User: The target is a type II toxin-antitoxin system RelE/ParE family toxin from Sphingomonas.

Target sequence: MAIVSWSIAASVELQAIIDFIDLSDSPAADRLGRRLAAAARSLDTFPNRGCEIAPGIRQLSVVYPYLIRYRVAGDRFEILSVRHGARDEDG

Starting nanobody, numbered sequentially along the chain: QVQLQESGGGLVQAGGSLRLSCAASGSNVSEDVTGWYRQAPGKQRELLASILRFGVPVYADSVKDRFTISRDNAKNTVYLQINSLKPEDTAVYYCNSRTSRPSVPYQEYWGQGTQVTVSS

Predicted starting complex, target first:
């Protein structure tokens, strides 16, 4: 079936987001982490769920306000980044 | 307390495949970071793949095309599928488990390892 994997950069970004929240609200950190991971995992069934933002690069925005960018290569999907949408747009 | 037991190693010819298992007891693999490492004689132990809490897999560049990490929460077990094996993959393979949250005390555990030998 489709294979979803994470780049090192994306995994570090996810961990940083979750760890920041975990210091003040561990249940919220858990909920967000599960939602982000589940959204990325859903690409094995719904690979075109995100919007194409560059050739072969798509962006999933279903976990407000976070953006998940991924590469599609055949039946393989690599998560490239996870970022807060406001920061990414501002910067 | 926490114990990790590796299995699935053995002798295999080059080009072959093995599935390694890391069965955990005393901990919950869904809450921890589990990694697979290997160490050949006279070399440093190297990280191959990790599966983070929430099921996020991460790979070293050297193996990302040949190795796949997965987790079965019901069996409390993490797997490493190792394909297209080469003689240079010969090593003892170890699993490692560590806490992932900054809000809980750090803990780290190693298994005793399983030998993988690849003949040409």
């Amino acid at each position: 079936m489709a294979i979803v994997s994470w780049s090192i950069a994306a995994s570090v970004e996810l961990q940083a987001i979750i760890d920041f929240i975990d210091l003040s609200d561990s249940p919220a950190a858990d909920r967000l982490g599960r939602r982000l991971a589940a959204a990325a995992r859903s690409l094995d069934t719904f690979p075109n769920r995100g919007c194409e933002i560059a050739p072969g690069i798509r962006q999933l925005s279903v976990v407000y306000p976070y953006l998940i960018r991924y590469r599609v290569a055949g039946d393989r999907f690599e998560i490239l980044s996870v970022r807060h949408g406001a920061r990414d747009e501002d910067g | 307390q926490v114990q990790l037991q590796e299995s699935g190693g053995g002798l295999v010819q080059a080009g072959g495949s093995l599935r390694l298992s890391c069965a955990a007891s005393g901990s919950n693999v869904s809450e921890d970071v589990t990694g697979w490492y290997r160490q050949a004689p006279g070399k440093q132990r190297e990280l191959l793949a990790s599966i983070l809490r929430f099921g996020v897999p991460v790979y070293a560049d050297s193996v990302k095309d040949r190795f796949t990490i997965s987790r079965d929460n019901a069996k409390n077990t993490v797997y490493l599928q190792i394909n297209s094996l080469k003689p240079e993959d010969t090593a003892v393979y170890y699993c490692n488990s560590r806490t992932s949250r900054p809000s809980v005390p750090y803990q780290e555990y190693w298994g005793q390892g399983t030998q993988v030998t690849v003949s040409s």

Reply: All structures and binding effects here are inferred by computation, not measured.

User: What does swapping the binder's Arg53 for tyrosine, Arg53Tyr, do?

Reply: Arg53, in CDR2, only grazes the target's Ile18, Asp22 and Asp30. The swap is predicted to destabilize the complex. The variant cannot be placed reliably, so its contacts are unknown, but losing a positive charge near two aspartates may be the cost.

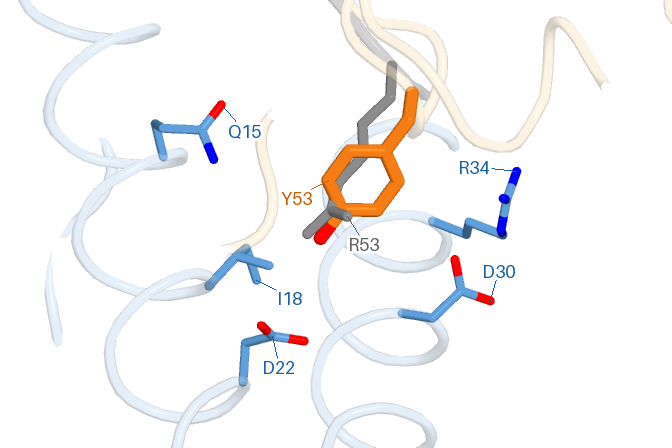
Binder swap Arg53Tyr, with the old side chain gray, the new one orange, and target residues Gln15, Ile18, Asp22, Asp30 and Arg34 blue. Throughout, dashed lines are the polar contacts of just the one model drawn; some don't hold up in repeat predictions, and the text doesn't count them.

User: What about Asp32Tyr in CDR1?

Reply: The binder's Asp32 has no consistent contact with the target. Predicted stability is essentially unchanged, so the parent sequence, the best design so far, stays as it is. Tyrosine finds no lasting partner either, which probably explains the indifference.

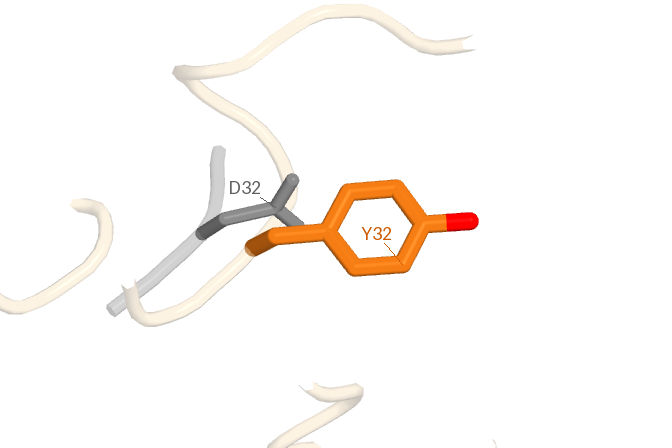
Binder swap Asp32Tyr, with no target residue near enough to draw.

User: And Ser103Asp in CDR3?

Reply: The binder's Ser103 hydrogen-bonds to the target's Asp22 and Ser26, with a backbone hydrogen bond to Asp22 as well. Aspartate is predicted to destabilize the complex greatly. No dependable binding arrangement emerges, plausibly because the new negative charge repels Asp22.

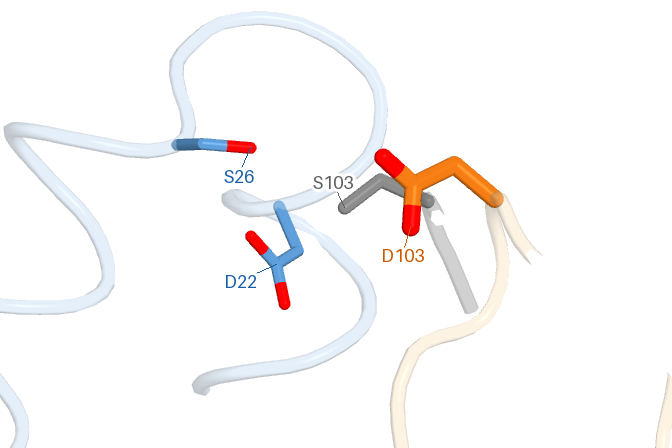
Binder swap Ser103Asp beside target Asp22 and Ser26.

User: How does Arg53Ser fare?

Reply: This again removes the binder arginine at the edge of the target's Ile18, Asp22 and Asp30. Strong destabilization is predicted. The variant's placement is uncertain, but serine lacks both the charge and the reach of arginine, which may be why it fares worse than tyrosine.

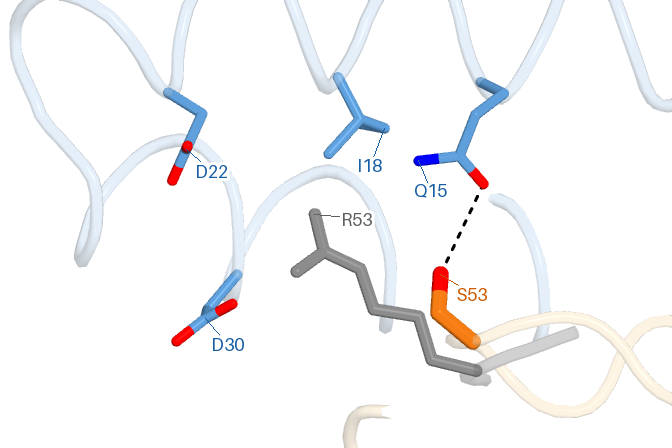
Binder swap Arg53Ser with target Gln15, Ile18, Asp22 and Asp30.

User: And Arg53His?

Reply: The same light contacts with the target's Ile18, Asp22 and Asp30 are at stake. Histidine is predicted to destabilize the complex, so Arg53 stays. There is no trustworthy structure to inspect, though a shorter, mostly neutral side chain would probably complement these acids poorly.

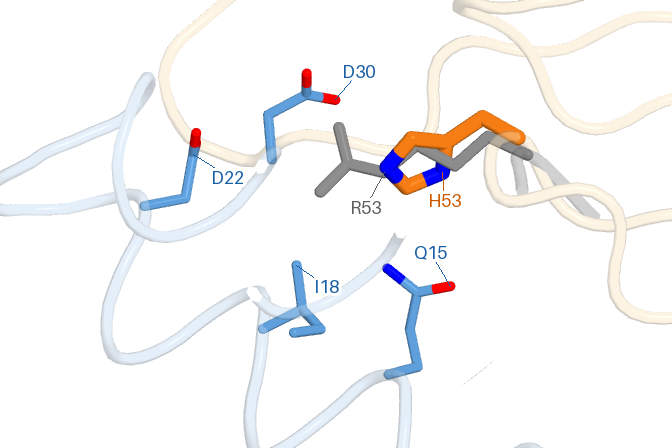
Binder swap Arg53His with target Gln15, Ile18, Asp22 and Asp30.

User: What happens with Ser103Val?

Reply: The binder gives up the serine that hydrogen-bonds to the target's Asp22 and Ser26. The swap is predicted to stabilize the complex and joins the parent sequence. Val103 rests against the target's Leu23, while the binder's Arg101 gains a hydrogen bond to target Ser26 and loses its salt bridge to target Asp30. Nonpolar contact with leucine seems to outweigh the lost polar bonds.

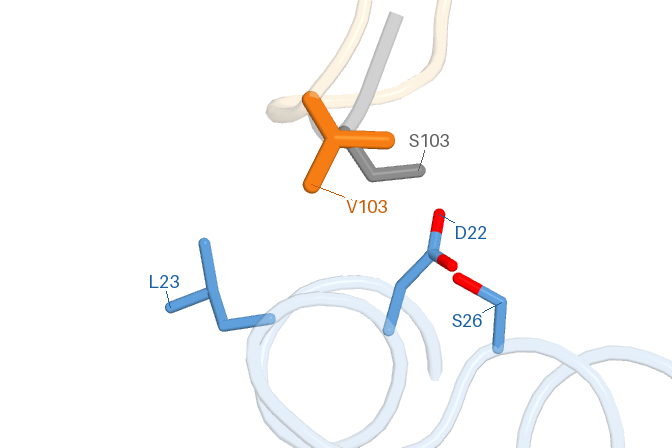
Binder swap Ser103Val beside target Asp22, Leu23 and Ser26.

User: What does Arg101Ser do on that background?

Reply: Arg101, in CDR3, forms a salt bridge with the target's Asp22 and a hydrogen bond with its Ser26. Serine is predicted to destabilize the complex severely. The variant has no reliable docked position, and serine is presumably too short, as well as uncharged, to replace those links.

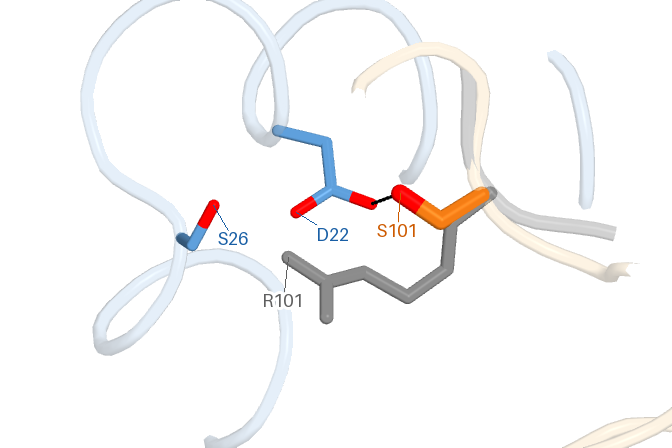
Binder swap Arg101Ser with target Asp22 and Ser26.

User: How about Phe54Ile in CDR2?

Reply: The binder's Phe54 nestles among Ile18, Asp30, Gly33 and Arg34 on the target's helices. Isoleucine is predicted to destabilize the complex. It touches target Leu14, Ile18 and Gly33 but misses Asp30 and Arg34, and the binder's Arg101 trades its bond to target Ser26 for a salt bridge to Asp30. A branched side chain may cover the space over glycine less well than a flat ring.

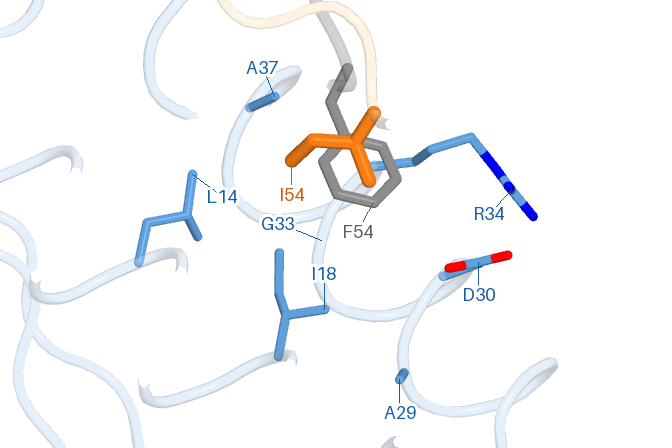
Binder swap Phe54Ile among target Leu14, Ile18, Ala29, Asp30, Gly33, Arg34 and Ala37.

User: And Ser100Pro?

Reply: Ser100, in CDR3, only brushes the target's Asp19. The prediction is a less stable complex. Proline makes the same faint contact, but the binder's neighboring Pro102 loses its packing against target Asp22 and Leu23, and binder Asp61 comes near the like-charged target Glu78. Proline may force the loop into a less suitable shape.

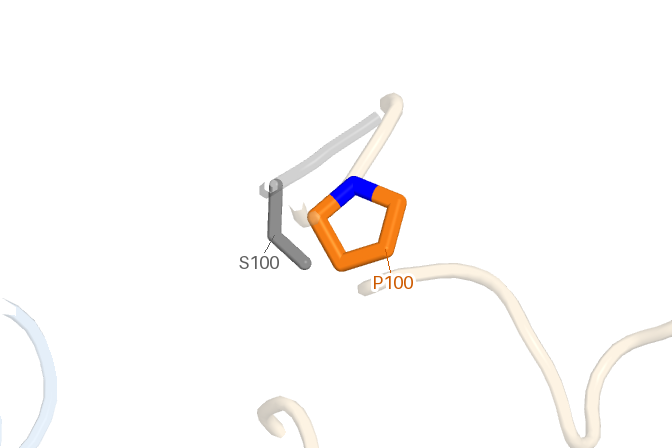
Binder swap Ser100Pro, with no target residue close enough to show.

User: What does Leu52Phe change?

Reply: Leu52, in CDR2, leans on the target's Gln15. The variant is predicted to be about as stable as the parent sequence, which keeps leucine. Phenylalanine meets the same glutamine, so its extra bulk apparently adds nothing useful.

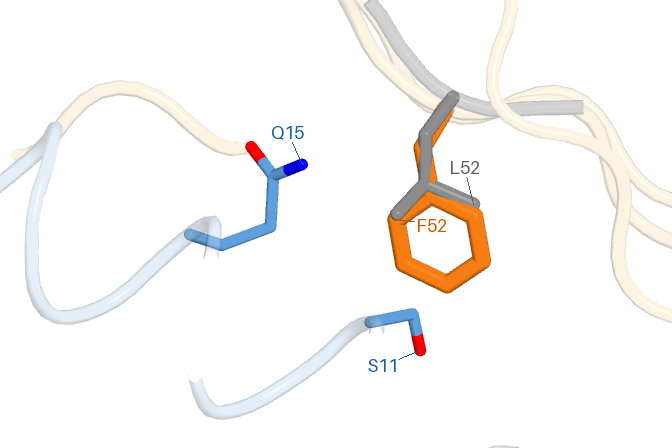
Binder swap Leu52Phe near target Ser11 and Gln15.

User: What about Phe54Met?

Reply: This replaces the binder ring lying against the target's Ile18, Asp30, Gly33 and Arg34. It is predicted to destabilize the complex greatly. Like isoleucine, methionine contacts target Leu14, Ile18 and Gly33. Binder Arg53 gains a salt bridge to target Asp19, binder Val56 reaches target Ala37, and binder Arg101 exchanges target Ser26 for Asp30. Losing the ring probably hurts, but the contacts do not explain why methionine does worse than isoleucine.

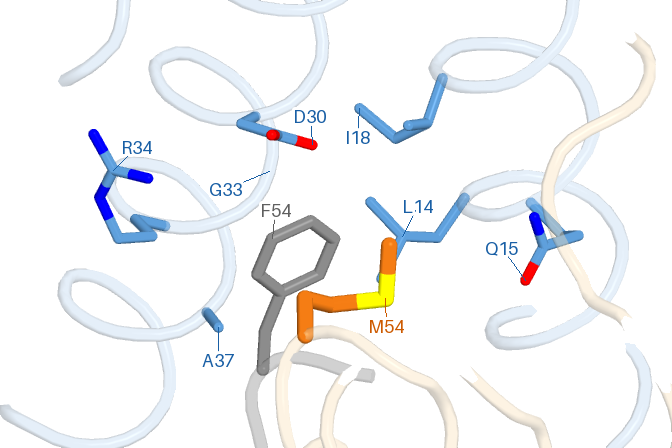
Binder swap Phe54Met among target Leu14, Gln15, Ile18, Asp30, Gly33, Arg34 and Ala37.

User: How does Pro102Val fare?

Reply: Pro102, in CDR3, sits against the target's Asp19, Asp22 and Leu23. Valine is predicted to stabilize the complex and is carried forward. It keeps the Asp19 and Leu23 contacts, and the binder's Ser100 gains a backbone hydrogen bond to target Gln15. Releasing proline's constraint may let the loop settle better along the helix while remaining nonpolar here.

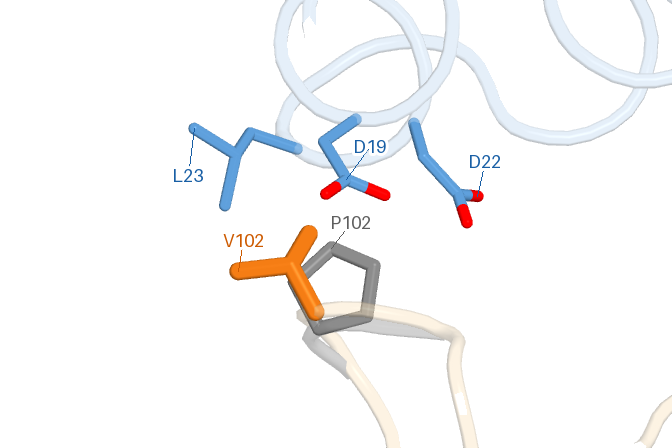
Binder swap Pro102Val beside target Asp19, Asp22 and Leu23.

User: And Val102Glu?

Reply: The binder's Val102 touches the target's Asp19 and Leu23. With glutamate, a large loss of stability is predicted. No bound geometry can be trusted, but an acid would likely be repelled by target Asp19 and Asp22 and make a poor partner for leucine.

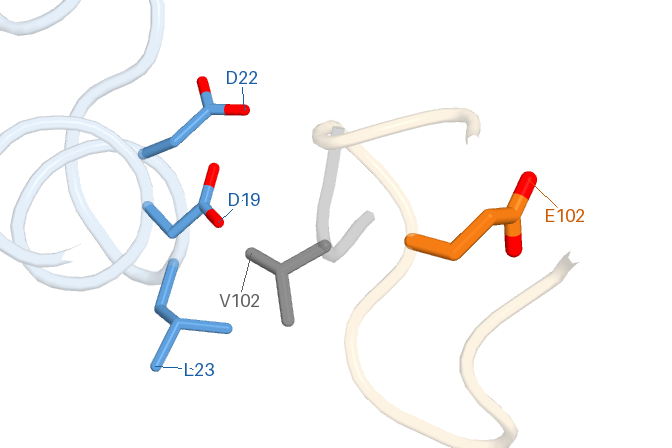
Binder swap Val102Glu beside target Asp19, Asp22 and Leu23.

User: What happens with Pro57Ile?

Reply: Pro57, in CDR2, shares a backbone-to-backbone hydrogen bond with Trp6 on a target strand. Isoleucine is predicted to stabilize the complex, so it enters the parent sequence. The bond persists, and the binder's Val58 now lies against Trp6. Isoleucine favors an extended backbone, which may improve pairing with that strand.

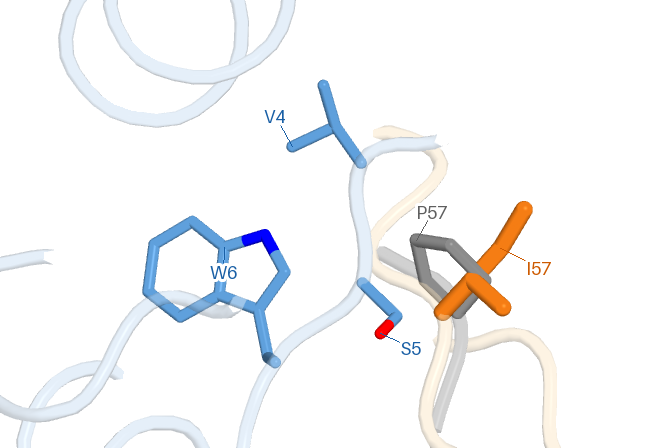
Binder swap Pro57Ile alongside target Val4, Ser5 and Trp6.

User: What about Arg101Ile?

Reply: The binder's Arg101 still holds the target's Asp22 by a salt bridge and Ser26 by a hydrogen bond. This swap is predicted to destabilize the complex sharply. Isoleucine merely skims target Asp19. Binder Ser100 loses its bond to target Gln15, binder Val103 leaves target Asp22 and Leu23, and binder Asp61 nears target Glu78. Together with the serine variant, this suggests that arginine anchors the whole loop.

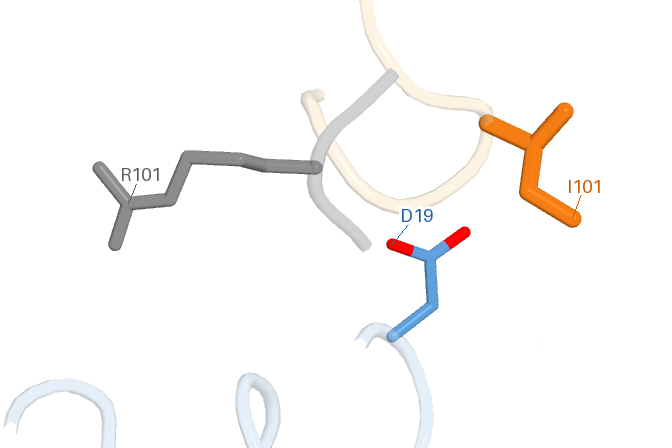
Binder swap Arg101Ile near target Asp19, with the old binder overlaid on the new pose.

User: What does Val102Pro do now?

Reply: It restores proline where the binder's valine meets target Asp19 and Leu23. The reversal is predicted to destabilize the complex, so valine stays. Proline contacts target Asp19 and Asp22, but binder Ser100 loses its bond to target Gln15 and binder Val103 loses contact with Asp22. The binder's Asp61 and Lys64 also approach like charges, target Glu78 and Arg71 respectively. This supports the idea that proline restricts the loop unfavorably.

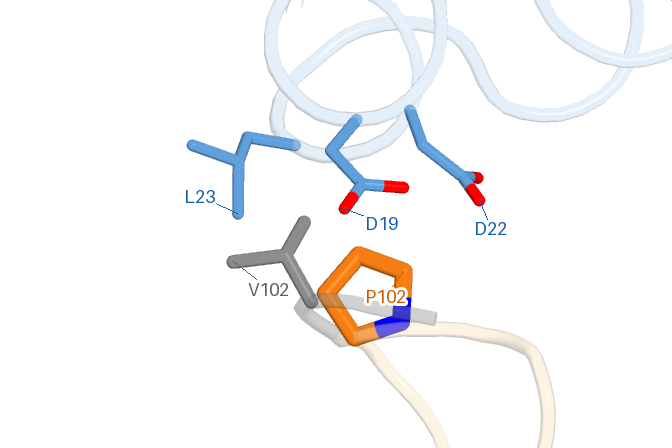
Binder swap Val102Pro beside target Asp19, Asp22 and Leu23.

User: And Phe54Trp?

Reply: The binder's Phe54 contacts target Ile18, Asp30, Gly33 and Arg34, with a backbone hydrogen bond to Arg41. Predicted stability is about level, and phenylalanine is retained. Tryptophan keeps these partners, now meeting Asp30 through a hydrogen bond. Binder Val56 gains contact with target Leu14, while binder Asp61 approaches target Glu78. Either aromatic ring seems able to fill this site.

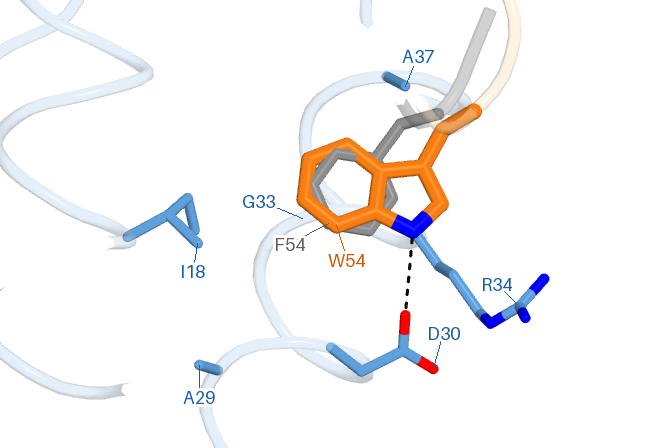
Binder swap Phe54Trp among target Ile18, Ala29, Asp30, Gly33, Arg34 and Ala37.

User: Which design is best overall?

Reply: The one combining Pro57Ile, Pro102Val and Ser103Val, which is predicted to form a far more stable complex than the starting nanobody.

Its sequence: QVQLQESGGGLVQAGGSLRLSCAASGSNVSEDVTGWYRQAPGKQRELLASILRFGVIVYADSVKDRFTISRDNAKNTVYLQINSLKPEDTAVYYCNSRTSRVVVPYQEYWGQGTQVTVSS

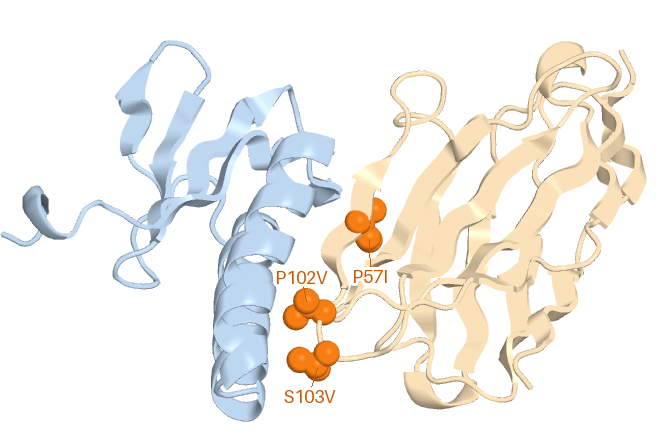
The whole final complex, with the target pale blue, the binder pale orange and side chains that differ from the start as orange spheres.

User: What does this target want from a binder?

Reply: The predictions favor arginines facing its acidic helical surface. In the final model, binder Arg53 forms salt bridges with target Asp22 and Asp30, and binder Arg101 engages target Asp22 and Ser26. They also favor an aromatic ring at binder position 54, against target Ile18, Gly33 and Arg34, and small nonpolar valines at binder positions 102 and 103, against target Leu23. At binder position 57, isoleucine is preferred to proline for backbone pairing with target Trp6.

On the binder, the predictions argue against replacing either arginine, using a nonaromatic side chain at 54, placing acids at 102 or 103, or stiffening CDR3 with proline at 100 or 102.